# A minibinder against a Sphingomonadaceae cytochrome c domain-containing protein

The surface covered by this binder was mostly helical, with clusters of acidic side chains, scattered leucines and a partly hydrophobic loop. It belonged to a cytochrome c domain-containing protein from Sphingomonadaceae, and the binder was a helical miniprotein of 92 residues. All structures and binding effects came from computer modelling, not from measurement.

Target sequence: MAHQASRAYKLQLSDAGMQLFLNDHCRLCHLVGDLLSYGSTLFVAVHLLHLCPGEEMANALLDPELHQLGGRKIRHVGTSRILSDLVQSIAAEIETAGVIYSSPQVWKIFLAALLHMRDAEDVLILRSYHLMLDKIKRSAR

Starting binder sequence: MPSPLERLFREYQPDLVARGAQGDAAALAFYAELRRARTRAFHRGETAEYERLKREQKGFIYEAAKREARREGVEEMEGMTLDDFIRRFPKF

Co-folded model of the target and the binder:
């Protein structure tokens, strides 16, 4: 219980970023048929991005639309150690791929993940959700 | 030691396409669609289309890089073909 609620990330979103997050979240909830936390949506998005090789993850960070998704609307979204570790793995794999010469910023990884999720097929989203549940279940033991 | 061109790209890497497009919204929309089409082709296992889109995207990046290098007075890219660019910066 404390592990799921012990961490939060401050997302700073534009109106467009808010719409992206809400649309991804509503889509995930409909696919699962349940009321899910916003943190679940962020985890699924990040996990979906991590299914790509480092070159493709880096390519997602080069999307010009990312420029329009950050802004002044502040939302604190629950995260976890597992999600934080996954984000660090993504950053390291992007850096190793060498497409981006500096370590990518965490806020860009989250926004790129949400864009990636928007374009993903339903079956991949559901698969990532079930893999997320498995990872959480294993870490609780 | 990194060359002037390598230092320039390191500084601008996340924004290179936007800077090279010089406010051309149609060019930015075209690039965004190339990037997304590449992602779709990857997930669908469409290898020939994926490779074609990757090269087309690198062509767009190459033209943006040439404009940015020219704007910054870095002459290293003069005479550099797309194939030269890909060979030197294979990871773009």
């Amino acid at each position: 219980m404390a592990h799921q609620a012990s961490r939060a990330y401050k997302l700073q979103l534009s109106d467009a970023g808010m719409q992206l997050f809400l649309n991804d979240h509503c889509r995930l909830c409909h696919l699962v048929g349940d009321l899910l936390s916003y943190g679940s949506t962020l985890f699924v998005a990040v996990h979906l991005l991590h299914l790509c090789p480092g070159e493709e993850m880096a390519n997602a960070l080069l999307d010009p639309e990312l420029h329009q998704l950050g802004g002044r609307k502040i939302r604190h979204v629950g995260t976890s150690r597992i999600l934080s570790d996954l984000v660090q793995s993504i950053a390291a794999e992007i850096e190793t791929a060498g497409v981006i010469y500096s370590s990518p910023q965490v806020w860009k990884i989250f926004l790129a993940a949400l864009l990636h999720m928007r374009d993903a097929e339903d079956v991949l989203i559901l698969r990532s959700y079930h893999l997320m549940l498995d990872k959480i279940k294993r870490s609780a033991r | 030691m990194p060359s002037p061109l390598e230092r320039l790209f390191r500084e601008y890497q996340p924004d290179l396409v936007a800077r090279g497009a010089q406010g051309d919204a149609a060019a930015l929309a075209f690039y965004a669609e190339l990037r997304r089409a590449r992602t779709r082709a990857f997930h669908r296992g469409e290898t020939a289309e994926y490779e074609r889109l990757k090269r087309e995207q690198k062509g767009f990046i190459y033209e943006a890089a040439k404009r940015e290098a020219r704007r910054e007075g870095v002459e290293e890219m003069e005479g550099m073909t797309l194939d030269d660019f890909i060979r030197r910066f294979p990871k773009f």

In the starting model, binder helices 3 and 4 faced the target stretch containing E55, E56, N59 and D63. Helix 3 also reached target H116 and E121, while residues near both ends of the binder met the target's V99–Y101 loop. Each step introduced one or two mutations into the template, meaning the best binder so far.

## The V99–Y101 loop and the E55/E56 patch

Step 1, F89L, was predicted to be neutral, and the template stayed as it was. F89, in the binder's C-terminal loop, had only grazed target Y101, and the smaller leucine found no lasting partner. The aromatic ring apparently contributed little to the interface.

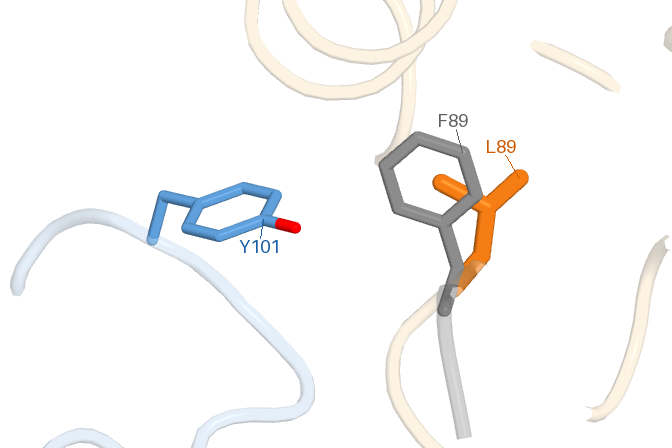
F89L beside target Y101, with the old side chain in gray, the new one in orange and the target in blue. Only one of the repeated predictions is pictured each time, with dashes for its possible hydrogen bonds; the description keeps to bonds found in a majority of the models.

Step 2 combined Q13E and R38E, which were predicted to diminish binding sharply and were discarded. Binder loop residue Q13 had hydrogen-bonded to the backbone of target V99 and rested against I100. R38, on binder helix 3, had formed salt bridges with target E55 and E56 and touched N59. The mutant could not be placed reliably, so its contacts were unknown. Repulsion between the new E38 and the target's glutamates was plausible, but the two mutations' effects could not be separated.

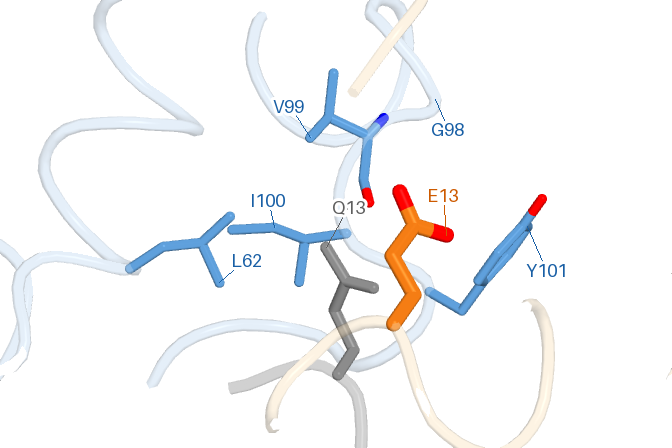
Q13E with target L62, V99, I100 and Y101.

K54L, in step 3, was predicted to be deleterious and was not kept. The lysine on binder helix 4 had paired with target E55, a charge interaction that leucine cannot make. That loss was a likely cause, although the mutant's position on the target was too uncertain to read.

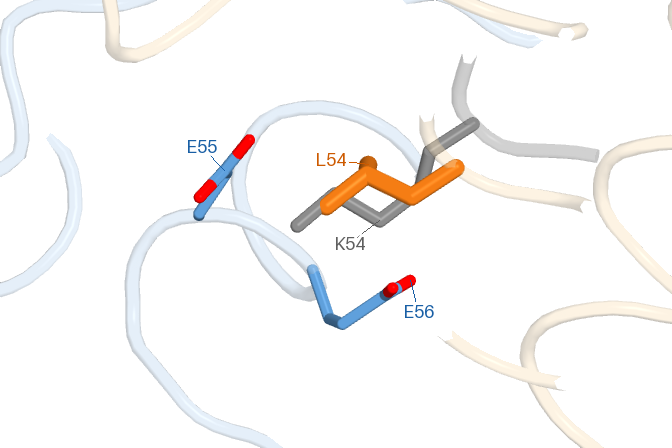
K54L near target E55 and E56.

In step 4, R38Q and R44K together were predicted to destabilize the complex greatly, leaving the template unchanged. These helix 3 arginines had bridged to separate acidic sites on the target, R38 to E55 and E56, and R44 to E121. Glutamine removed a charge, whereas lysine kept one but shortened its reach. No dependable binding arrangement emerged, and either change could have contributed.

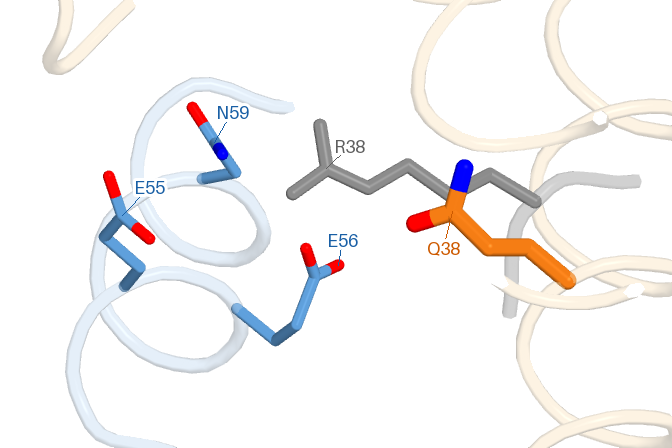
R38Q facing target E55, E56 and N59.

Step 5 introduced P14D and K91Q, a pair predicted to boost binding, and both entered the template. Each sat in a binder loop. P14 had only brushed target L62 and K108, whereas D14 formed a salt bridge with K108 and a backbone hydrogen bond to target H67. Binder Q91 kept the lysine's contact with target V99 but not with A97.

Elsewhere, binder R35 gained hydrogen bonds to target N59, while binder Q13 lost its bond to target V99 and gained packing against L62. The new charge pair offered a reasonable explanation, but neither mutation was tested alone.

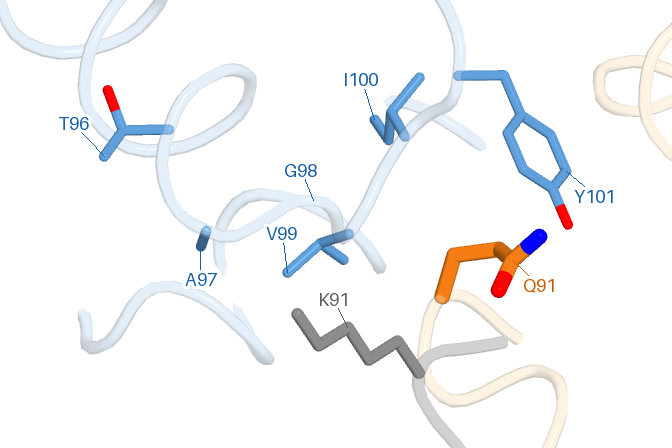
K91Q beside the target segment from T96 to Y101.

## Around target N59, P64 and E56

Step 6 made R35N, which was predicted to diminish binding and was dropped. From binder helix 3, the arginine had hydrogen-bonded to the side chain and backbone of target N59, lain against D63 and P64, and formed a salt bridge with D63. Asparagine still hydrogen-bonded to N59 and D63, suggesting that such bonds could not replace the charge and packing of the longer side chain.

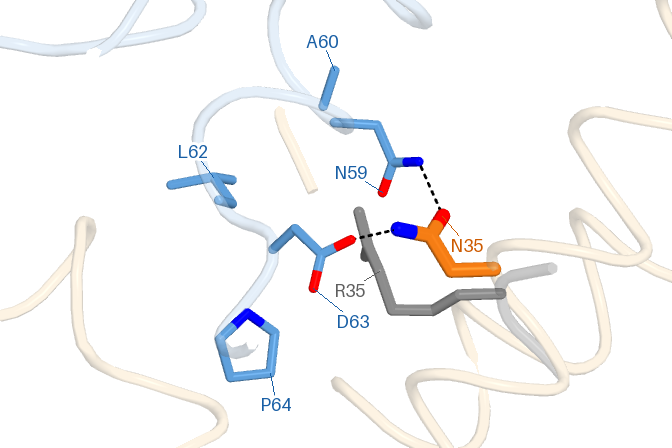
R35N among target N59, D63 and P64.

E6F and Q57L, paired in step 7, were predicted to be strongly deleterious, and neither was retained. On binder helix 1, phenylalanine turned a marginal contact with target Y101 into real packing. On helix 4, leucine gave up the glutamine's hydrogen bond to target N59 and made no stable contact in return. The polar loss may have outweighed the aromatic gain, although harm from E6F could not be excluded.

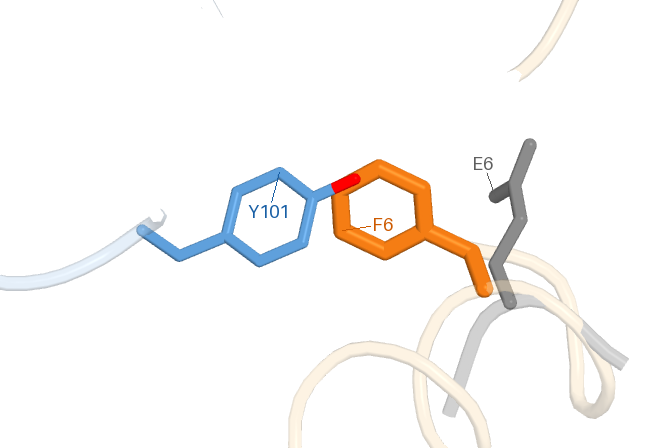
E6F next to target Y101.

The Y31S mutation of step 8 was predicted to destabilize the complex, so tyrosine stayed. Its ring, on binder helix 3, had rested on target P64, a common and favorable way for an aromatic residue to meet proline. Serine held no persistent contact, probably because it was too short to span the gap. Binder R35 also lost its packing against P64.

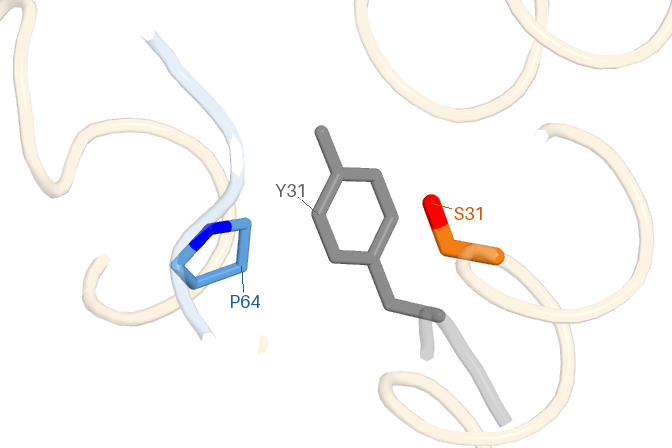
Y31S opposite target P64.

Step 9, Y50K, was predicted to diminish binding substantially and was rejected. The tyrosine on binder helix 4 had both hydrogen-bonded to target E56 and packed against it. Lysine formed a salt bridge instead, while binder R35 lost its hydrogen bonds to target N59. Opposite charges did not guarantee an improvement: a rigid ring carrying a hydroxyl perhaps suited this site better than a flexible cation.

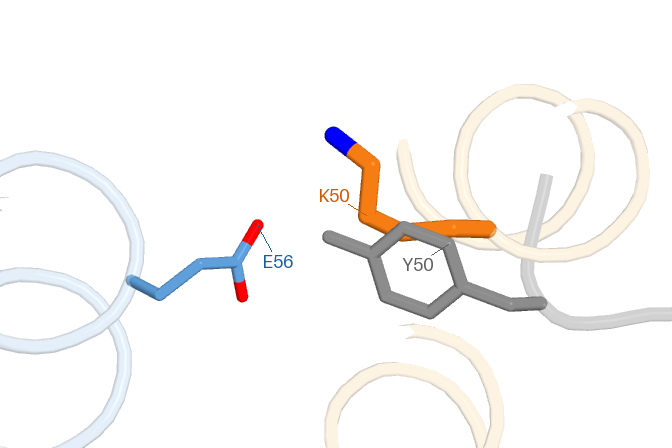
Y50K beside target E56.

In step 10, R38N was predicted to destabilize the complex severely, and the template kept its arginine. That side chain had held a salt bridge to target E56 and leaned on N59, whereas asparagine scarcely reached E56. Binder K54 picked up a bridge to E56, evidently without compensating. This single mutation supported what steps 2 and 4 had only suggested, that position 38 favored a long, positive side chain.

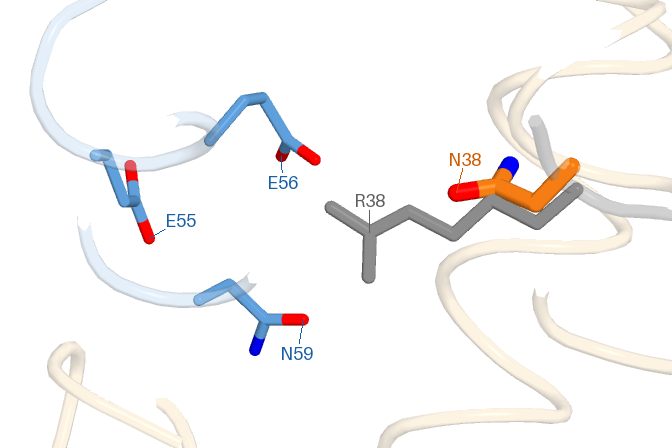
R38N with target E55, E56 and N59.

## Between target D63 and D119

T39R came in step 11 and was predicted to stabilize the complex, becoming part of the template. The threonine on binder helix 3 had made only glancing contact with target H116 and D119. Arginine formed salt bridges with target D63 and D119 and lay along L115, H116 and D119. Its binder neighbors R36 and R40 also engaged D119.

The new charge sat near target R118, a potential source of repulsion, and binder D14 lost its bond to target H67. Linking two acidic residues from separate stretches of the target apparently outweighed those costs.

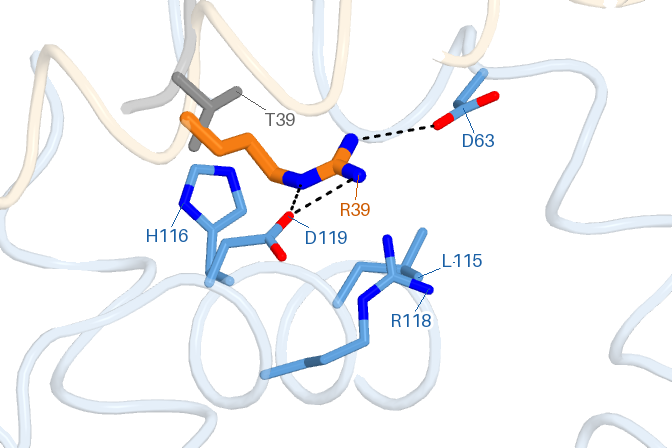
T39R among target D63, L115, H116, R118 and D119.

Step 12 joined Y31F with R39H, a combination predicted to be highly deleterious and not carried forward. Binder F31 preserved the ring contact with target P64 and added one with L62. Binder H39 touched and hydrogen-bonded to target H116 but lacked the bridges to D63 and D119. Since histidine is shorter than arginine and usually uncharged, R39H seemed the likelier cause, though the missing tyrosine hydroxyl was not assessed separately.

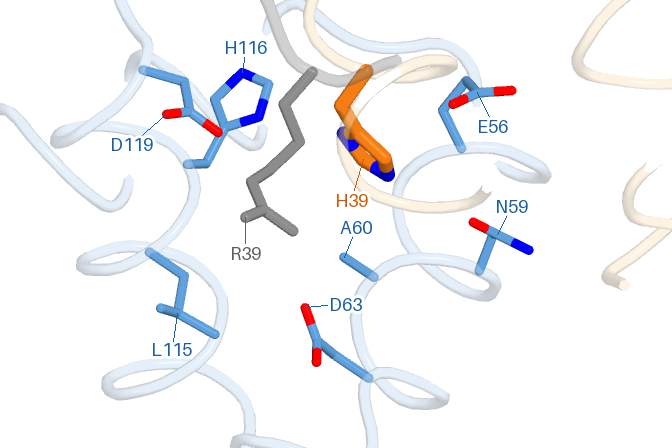
R39H with target D63, L115, H116 and D119.

## Target N59 and the binder's C-terminal loop

Step 13, I61M, was predicted to be beneficial, and methionine joined the template. The isoleucine on binder helix 4 had just skimmed target N59, and methionine had no consistent target contact. Elsewhere, binder V17 on helix 2 settled against target P64. These contacts did not clearly explain the gain.

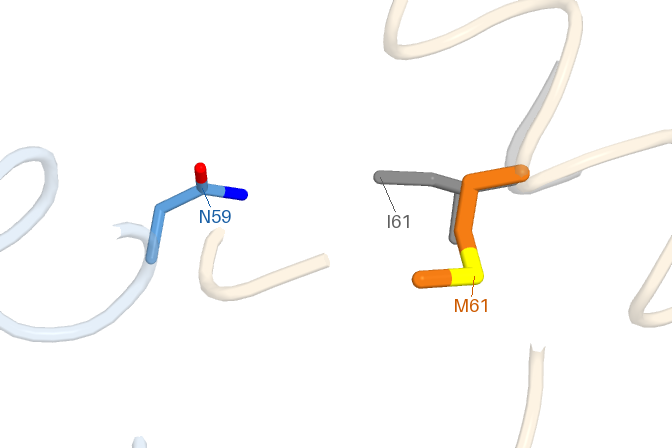
I61M near target N59.

Q57F and K58T, both on helix 4, made up step 14 and were predicted to diminish binding markedly, so they were set aside. Phenylalanine replaced the hydrogen bond to target N59 with a faint contact, and threonine lost the lysine's already slight touch on that residue. As in step 7, a hydrophobic residue at binder position 57 accompanied a large loss. This hinted that the amide mattered, but a second mutation clouded both comparisons.

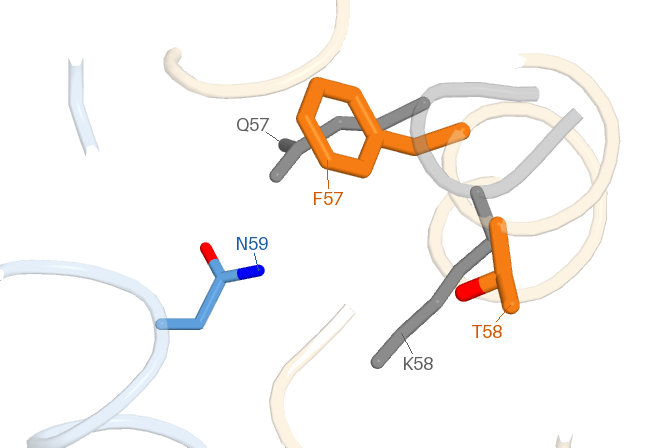
Q57F and K58T beside target N59.

With R35Q in step 15, the complex was predicted to be greatly destabilized, and arginine remained. Glutamine kept a hydrogen bond to target N59 and packing against D63, but lost the D63 salt bridge and the bond to the N59 backbone. Binder R36 also let go of target D119. Both neutral amides had now fallen short at position 35, pointing to a need for arginine's charged guanidinium group.

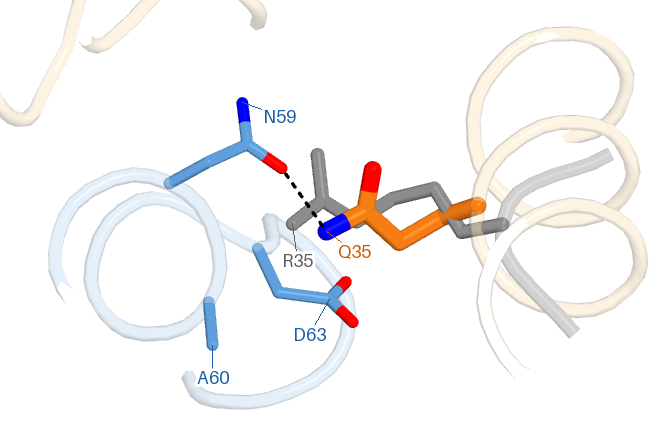
R35Q with target N59, A60 and D63.

Step 16 brought Y50R and Q91M, which were predicted to be strongly deleterious and were not adopted. Binder R50 lost the tyrosine's hydrogen bond to target E56 and found no regular partner. Binder M91 kept its backbone bond to target N59 and its packing against L62 and V99. It added contact with target Y101 but lacked the glutamine's bond to the V99 backbone. The result echoed Y50K, though either mutation could have been responsible.

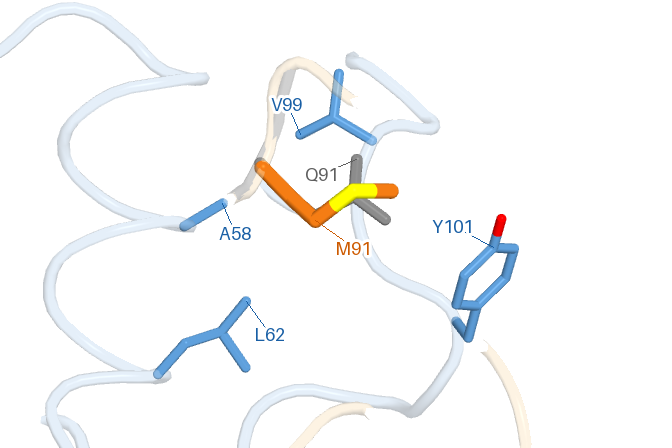
Q91M among target A58, L62, V99 and Y101.

P90A, in step 17, was predicted to diminish binding, so proline was retained. From the binder's C-terminal loop it had nestled against target E55 and V99, and alanine maintained neither contact. Proline also restricts backbone motion, so the mutation may have cost both packing and loop rigidity.

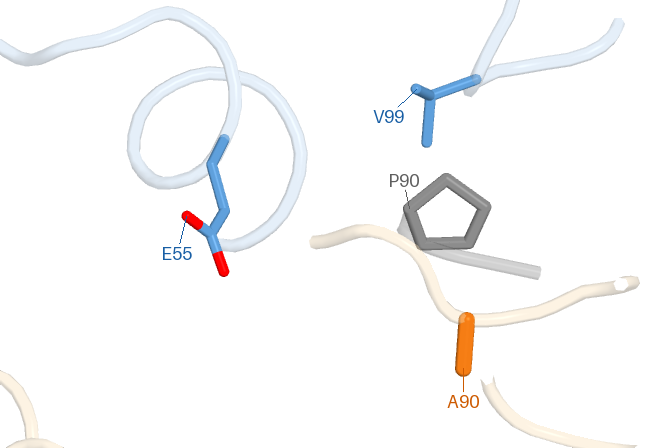
P90A near target E55 and V99.

## The interface as a whole

The best design was the template established in step 13. Together, its mutations P14D, T39R, I61M and K91Q were predicted to boost binding greatly over the start, and its interface was modelled with confidence.

Final binder sequence: MPSPLERLFREYQDDLVARGAQGDAAALAFYAELRRARRRAFHRGETAEYERLKREQKGFMYEAAKREARREGVEEMEGMTLDDFIRRFPQF

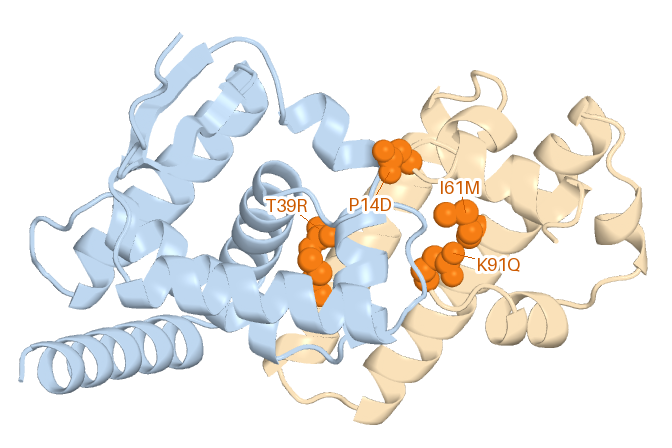
The final complex, with the target in pale blue, the binder in pale orange and the side chains that differ from the start as orange spheres.

The predictions favored long, positive side chains on binder helix 3, with R35 meeting target N59 and D63, R38 meeting E56 and N59, and R39 spanning D63 and D119. They also favored an aromatic ring at binder position 31 against target P64, tyrosine at 50 and lysine at 54 by the target's E55/E56 patch, and proline at 90 against target E55 and V99. Support for an acid at binder position 14 facing target K108, and for glutamines at 57 and 91, came only from paired mutations. Methionine at 61 was preferred for unclear reasons.

The changes to avoid, by these predictions, were replacing the central arginines with shorter or neutral residues, trimming the rings at binder positions 31 and 90, and probably making position 57 hydrophobic. Even on this acidic surface, positive charge was favored only in particular places, and it was no substitute for the tyrosine at position 50.